The target is a LexA family protein from Coriobacteriia.

Target sequence: METIEEAIRRLIKDEYGSVPKFAKAINLPASSIYSSLDRGIANTRTELSDRIYRALNIDWETAKLGDDYKCLKLKASAPNSAMTEVPLYGSIAAGIPIEMVEVEDTKPIPNEVHTRYPEAFLLKVEGESMNKSLPNGCYALVDPCSTVERDGMPYAVCINGFNATIKRVRKLNNGFVLEPDSDDPTYEPKVFNFNDPDTMSVTVIGRVVYYVLPTDWEF

Starting binder sequence: MKFKSIEEAEEYAKENNEELEKEYGKNGRFSIDDDLYSFSVKDNILRIWKGTGDDDDPDAELVEKIKLD

Co-folded model of the target and the binder:
Amino acid sequence: METIEEAIRRLIKDEYGSVPKFAKAINLPASSIYSSLDRGIANTRTELSDRIYRALNIDWETAKLGDDYKCLKLKASAPNSAMTEVPLYGSIAAGIPIEMVEVEDTKPIPNEVHTRYPEAFLLKVEGESMNKSLPNGCYALVDPCSTVERDGMPYAVCINGFNATIKRVRKLNNGFVLEPDSDDPTYEPKVFNFNDPDTMSVTVIGRVVYYVLPTDWEF
Amino acid sequence: MKFKSIEEAEEYAKENNEELEKEYGKNGRFSIDDDLYSFSVKDNILRIWKGTGDDDDPDAELVEKIKLD
Repeated sequence: METIEEAIRRLIKDEYGSVPKFAKAINLPASSIYSSLDRGIANTRTELSDRIYRALNIDWETAKLGDDYKCLKLKASAPNSAMTEVPLYGSIAAGIPIEMVEVEDTKPIPNEVHTRYPEAFLLKVEGESMNKSLPNGCYALVDPCSTVERDGMPYAVCINGFNATIKRVRKLNNGFVLEPDSDDPTYEPKVFNFNDPDTMSVTVIGRVVYYVLPTDWEF
Repeated sequence: MKFKSIEEAEEYAKENNEELEKEYGKNGRFSIDDDLYSFSVKDNILRIWKGTGDDDDPDAELVEKIKLD
């Protein structure tokens, strides 16, 4: 029967390659990790053991019971280690730092997507104006940016400081065209020419790089 | 923000014009009853729009343009 300390050594080797690499990844001295494993950590929960458990996705009660650790880690690690939780915002407006916006929820995305876009967040898509690309009710993953570098791609933008909406954006010399992407032809492109100072403002929030469906999605 | 009238919004903008102009490229928002409005101050000119310009309100319009002192 594998002890908790033996399981932790195995998981560190499997996921990080070595104790020194693991220690560096979680900003702890390798000597502290070796010392804890040599003395045993199964019956006492400390801040150091909690940091090890969190980094390896080990539940405290599971680690205390031993056999439940192995079963729980395999189930939680296999499906959950492939995914990262990111914030879902109910609304985003220009001029408010994202750190000050209340998070409505968190939703999982694949790890490789999060690695490519580590600062990205989710916005719920409402309405049918983008339904050829982004279904009504999906969660669009938005990578923050202030410019339109990929002409014609979906961007989250604010019109006149109102909450962000998602449209395909094309650049003009001094302006934008916001284009719907819908099977409903009543949605029309809208032109913003900033050479006219009476034109409503458009602020770029970020580029849509991915989307996910709610877990209760109904086709 | 909620105002009772466009005149109240103009008074707010006149009292706060230096800070509003420092937020170049951004608009303030307010409502009168259930109608949504936005405003900006640039080059000492206050502009007020009625409506959002988004899908549900595509015909947003400039309803006020005045020079501030």

All structures and outcomes described here were predicted by computation, and none was measured in an experiment.

## Mutant 1: Y37T, W49F

With Y37T and W49F, computed binding went down. Binder position 37 only grazed target Phe162 either way. Phe49, in the third strand, still lay against target Asn160 and Met200, but without tryptophan's ring NH it lost the hydrogen bond to the Asp198 backbone. That may have contributed, though the mutations were not tested separately. The starting design remained the incumbent.

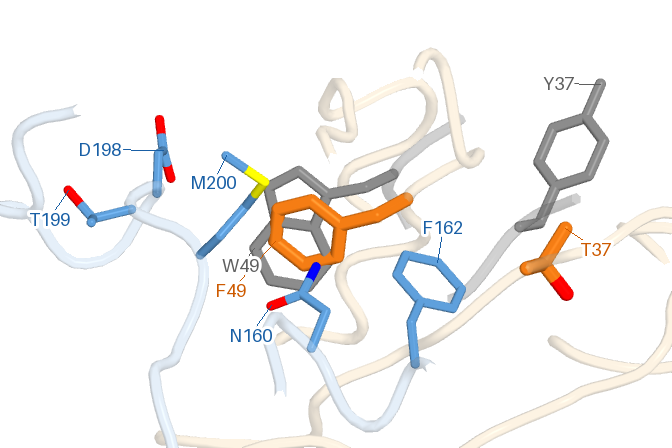
W49F and Y37T near target Asn160, Phe162, Asp198 and Met200, with old side chains gray, new ones orange and target residues blue. Throughout, dashed lines are the polar contacts of just the one model drawn; some don't hold up in repeat predictions, and the text doesn't count them.

## Mutant 2: S38G, W49S, L62K

The predicted effect of S38G, W49S and L62K was strongly negative, and no reliable binding arrangement emerged. Binder Ser38 had hydrogen-bonded to target Asn160, Trp49 had covered Met200, and Leu62 had rested against Asp198. Shrinking the first two probably removed much of the sheet's binding surface.

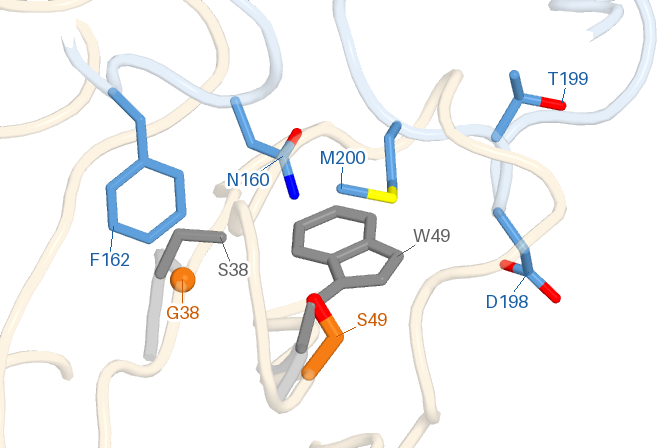
W49S and S38G laid onto the earlier pose, near target Asn160, Phe162 and Met200.

## Mutant 3: W49V, T52L, L62H

The mutant with W49V, T52L and L62H ranked far lower and could not be placed reliably on the target. Valine is hydrophobic but probably too short to span target Asn160 and Met200 as tryptophan had. Changes to binder Thr52, beside target Phe162, and to Leu62 may also have mattered.

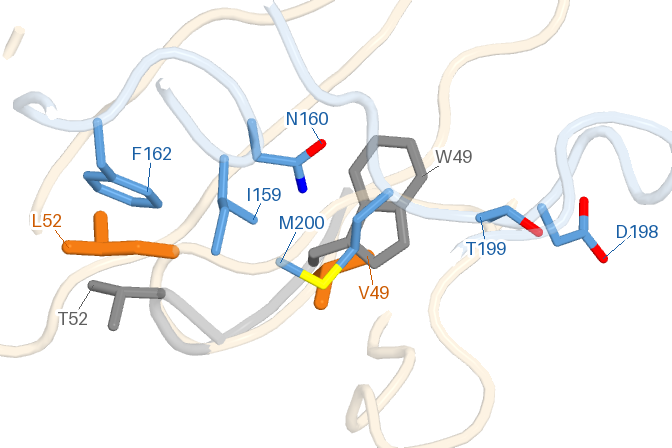
W49V and T52L laid onto the earlier pose, near target Asn160, Phe162 and Met200.

## Mutant 4: Y37V, G53Y, L62I

Y37V, G53Y and L62I were predicted to impair binding. The new loop tyrosine reached target Phe162 and Ile62 stayed against Asp198, but the binder moved. Its Asn27 and Ser38 lost their hydrogen bonds to target Asn160, and its Leu36 left Phe162. The added aromatic contact apparently did not make up for this.

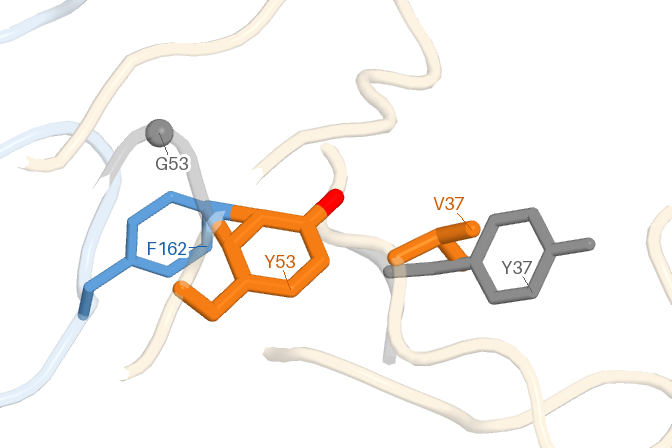
G53Y and Y37V near target Phe162, with the old binder laid onto the new pose.

## Mutant 5: A9V, A60G

After A9V and A60G, predicted affinity was higher, and this mutant became the incumbent. Binder position 9, in the helix, made no lasting contact. Position 60, in the fourth strand, went from resting on target Met200 to merely brushing it.

The binder resettled, losing Trp49's hydrogen bond, while its Asp56 nestled into the target's Glu126–Ser129 loop and its Asp57 paired with target Lys190. Glycine's flexibility may have let the binder's acidic loop fit better, although Val9 could have contributed.

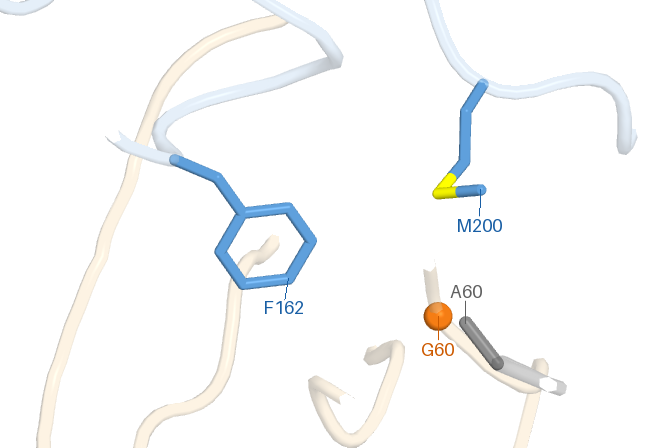
A60G beside target Phe162 and Met200.

## Mutant 6: L36V, R47E, D57I

Computed binding fell sharply with L36V, R47E and D57I, leaving no dependable model of the complex. Binder Arg47 had formed a salt bridge with target Asp198, which glutamate would be expected to repel. Isoleucine could not replace Asp57's salt bridge to target Lys190, and valine shortened the side chain facing Phe162.

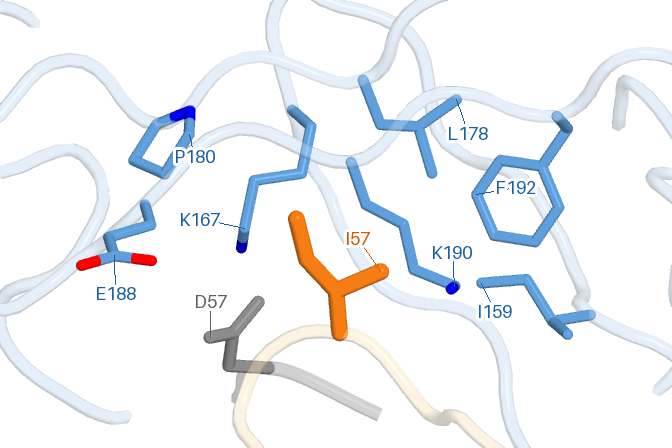
D57I near target Lys167, Glu188 and Lys190.

## Mutant 7: G60D, L62R, K65R

G60D, L62R and K65R made predicted affinity much lower. Binder Arg65 preserved the salt bridge to target Asp198, but neither Asp60 nor Arg62 found a stable partner. The binder shifted and its Asp56 lost contact with target Glu126, possibly because the fit allowed by Gly60 was disturbed.

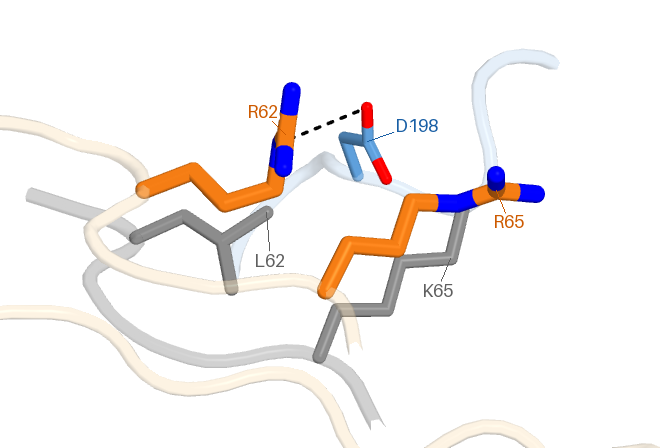
K65R and L62R beside target Asp198.

## Mutant 8: R29L, S38V, D55N

Combining R29L, S38V and D55N had a negative predicted effect. Binder Leu29 and Val38 both touched target Phe162, but the hydrogen bonds from Arg29 and Ser38 to Asn160, Gly161 and Asn163 were gone. Position 55 stayed peripheral. This target loop seems to need polar partners as well as hydrophobic cover.

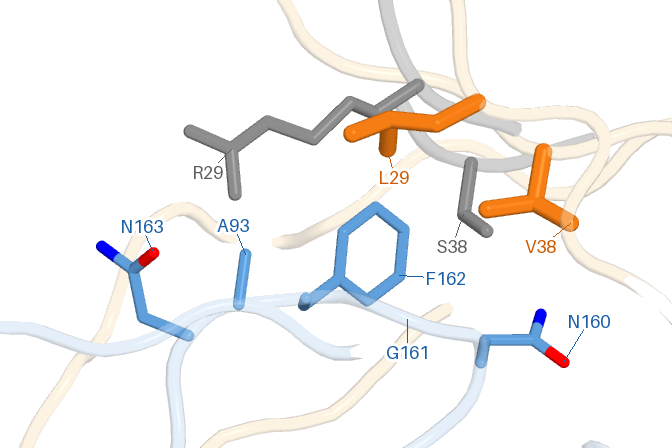
S38V and R29L around target Asn160, Gly161, Phe162 and Asn163.

## Mutant 9: G51S, P58D

G51S with P58D ranked much lower. Both new residues met target Phe162, with position 58 leaving Thr165, and binder Arg47 lost its fit against target Pro197. Replacing glycine and proline may have reshaped the binder's loop, but the contacts alone do not explain so large a drop.

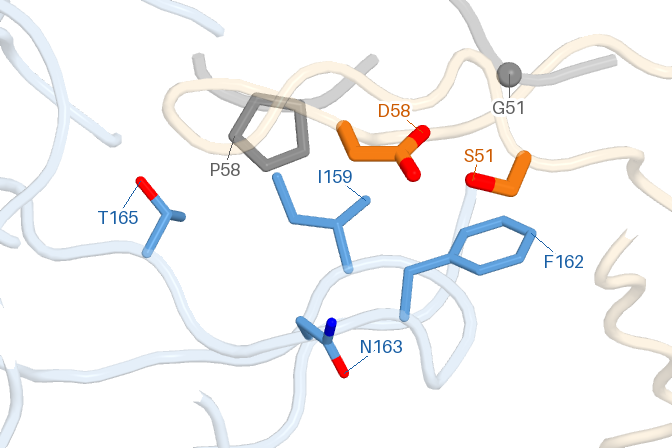
P58D and G51S near target Phe162, Asn163 and Thr165.

## Mutant 10: N27M, D57G, P58E

For N27M, D57G and P58E, computed binding went down. Binder Glu58 gained a hydrogen bond to target Thr165, but Met27 lost the one to Ser201, and Gly57 gave up the Lys190 salt bridge. As the binder moved, its Asp56 lost contacts with target Glu126, Gly127 and Glu128, a plausible part of the cost.

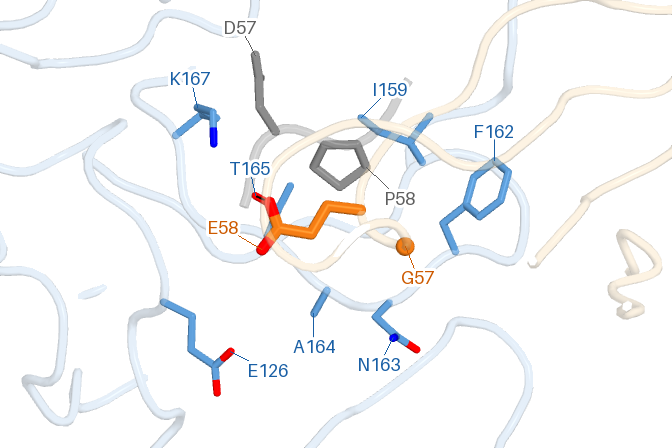
P58E and D57G near target Asn163, Thr165 and Lys167.

## Mutant 11: D56F, P58E, G60R

D56F, P58E and G60R were predicted to impair binding severely, and no convincing complex formed. Binder Asp56 had been hydrogen-bonded to the target's Glu128 backbone, Ser129 and Tyr187. A phenyl ring cannot reproduce that network and may not fit there. Losing Pro58 and Gly60 could have compounded the problem.

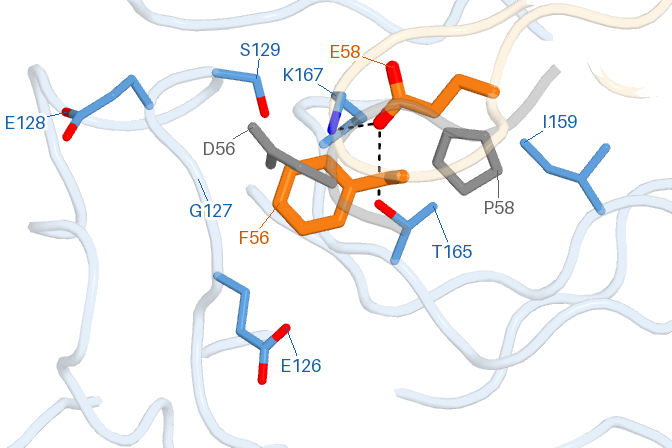
D56F and P58E near the target's Glu126–Ser129 loop and Thr165.

## Mutant 12: S38A, D59Y, L62Y

Predicted affinity was lower with S38A, D59Y and L62Y. Binder Tyr59 added contacts with target Ile159 and Phe192, and Tyr62 hydrogen-bonded to Asp198. However, Ala38 had no hydroxyl for target Asn160 or Gly161, and binder Arg29 lost its bond to Asn163. These polar losses may have outweighed the gains.

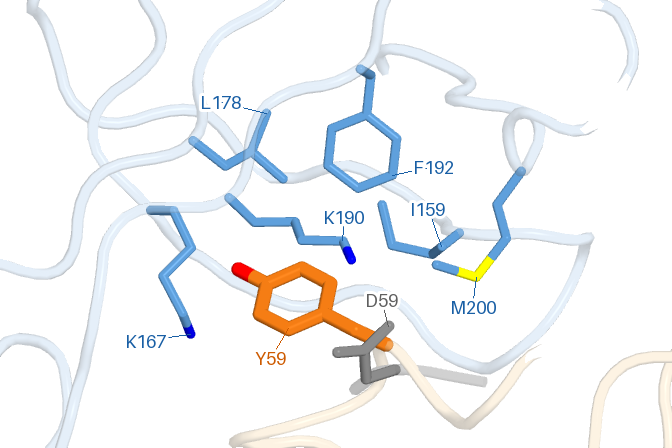
D59Y near target Ile159, Lys190 and Phe192.

## Mutant 13: R29L, D56P

R29L and D56P sent computed binding far down. Binder Leu29 again traded hydrogen bonds for nonpolar contact, while Pro56 only skimmed the site that aspartate had filled. The drop exceeded that of mutant 8, which also carried R29L, pointing to Asp56 as the likelier main cause.

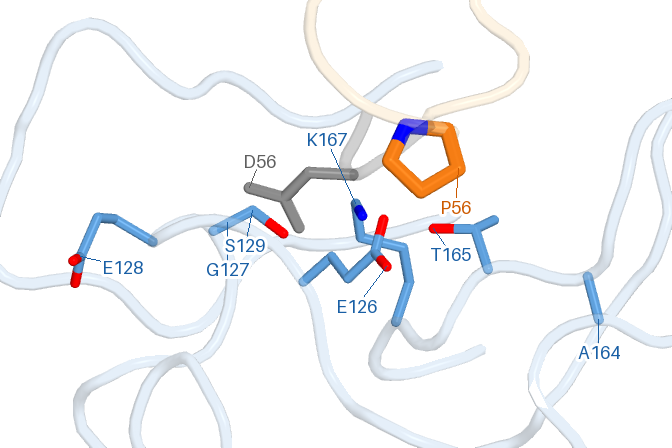
D56P beside the target's Glu126–Ser129 loop, Thr165 and Lys167.

## Mutant 14: N27Y, S38F, D57G

Together, N27Y, S38F and D57G had a large negative predicted effect. Binder Tyr27 lost touch with the target, Phe38 lay against target Phe162 and Met200 without engaging Asn160, and Gly57 lacked the Lys190 salt bridge. The binder moved and its Arg29 shed its hydrogen bonds, suggesting that the rings were too bulky here.

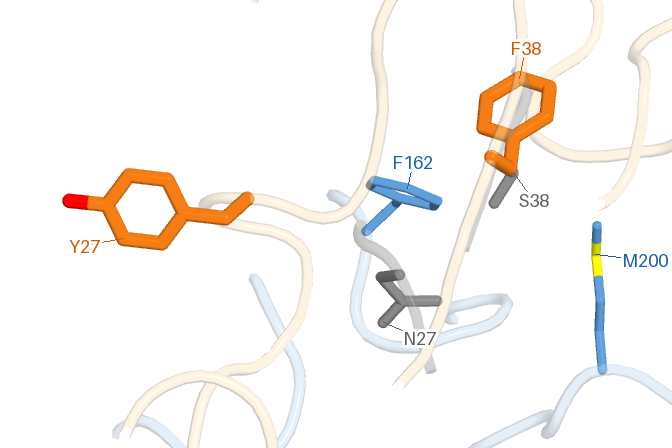
N27Y and S38F near target Phe162 and Met200, with the old binder laid onto the new pose.

## Mutant 15: L36A, D59H, K65V

The L36A, D59H and K65V mutant ranked far lower. Binder Ala36 hardly reached target Phe162, and Val65 lost the salt bridge to Asp198. His59 moved from target Lys190 to Ile159 and Met200, which apparently did not compensate for weakening both sites.

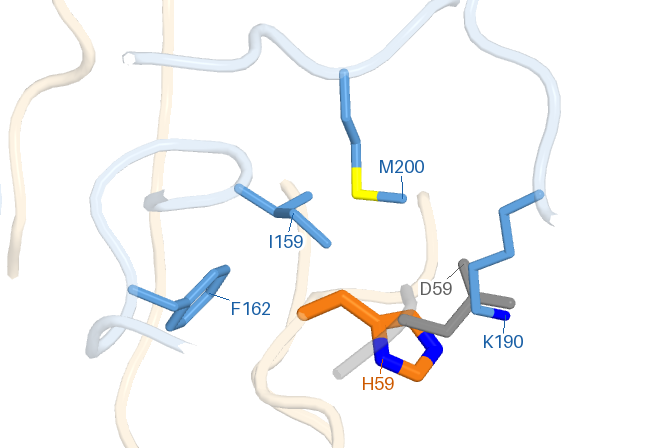
D59H near target Ile159, Lys190 and Met200.

## Mutant 16: E23L, Y24N, G28I

E23L, Y24N and G28I were predicted to improve binding, and all were carried into the new incumbent. None of the new side chains made lasting target contact. Nearby, binder Asn27 regained its hydrogen bond to target Asn160, Arg29 returned to Phe162, and Ser38 bonded to the Asn160 backbone, while bonds to Gly161 were lost. Ile28 may have steadied the first strand, since branched side chains suit strands better than glycine, but its effect was not isolated.

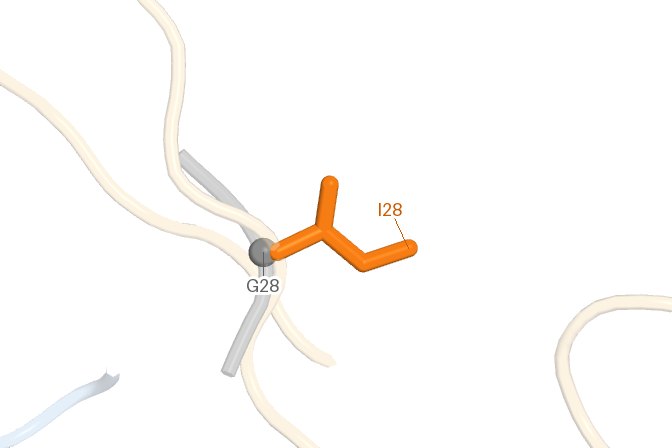
G28I, with no target residue close enough to be drawn.

## Mutant 17: L36A, S38E, D56N

With L36A, S38E and D56N, predicted affinity was far lower. Binder Ala36 and Glu38 still touched target Phe162, but Asn56 lost aspartate's hydrogen bonds and its salt bridge to Lys167. Asparagine is nearly the same size, so charge and hydrogen-bonding pattern probably mattered, though the other mutations may share responsibility.

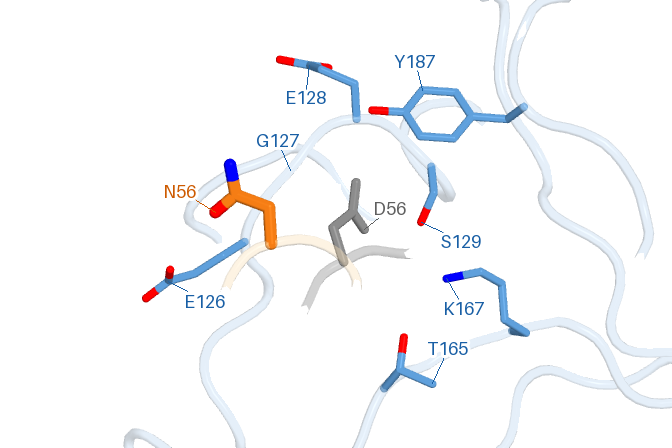
D56N near target Glu128, Ser129, Lys167 and Tyr187.

## What this target wants

The best design was mutant 16, which carried A9V, E23L, Y24N, G28I and A60G. It ranked far higher than the start, with a confidently predicted interface.

Final binder sequence: MKFKSIEEVEEYAKENNEELEKLNGKNIRFSIDDDLYSFSVKDNILRIWKGTGDDDDPDGELVEKIKLD

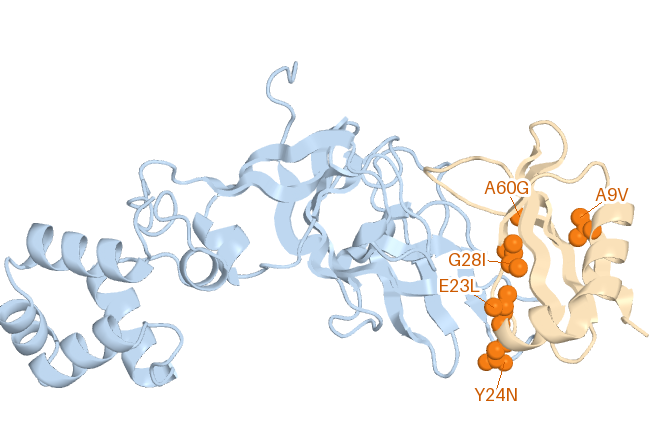
The final complex, with the target pale blue, the binder pale orange and side chains that differ from the start as orange spheres.

The predictions favored an acidic binder loop, with Asp56 hydrogen-bonding to the target's Glu126–Ser129 loop and pairing with Lys167, and Asp57 facing Lys190. Pro58 and Gly60 may help shape it.

Around target Asn160–Asn163, they favored hydrogen-bonding side chains at binder positions 27, 29 and 38, with a small serine at 38. Hydrophobic cover came from binder Leu36 on target Phe162 and Trp49 on Met200. Target Asp198 was best served by positive charges at binder positions 47 and 65, with Leu62 alongside.

Most mutations came in groups, so these preferences are inferences. The predictions argued against removing those charges, shrinking Leu36 or Trp49, and trading hydrogen bonds for bulk. Both gains came from positions with little or no final contact, which suggests keeping the contact residues and adjusting the scaffold that holds them.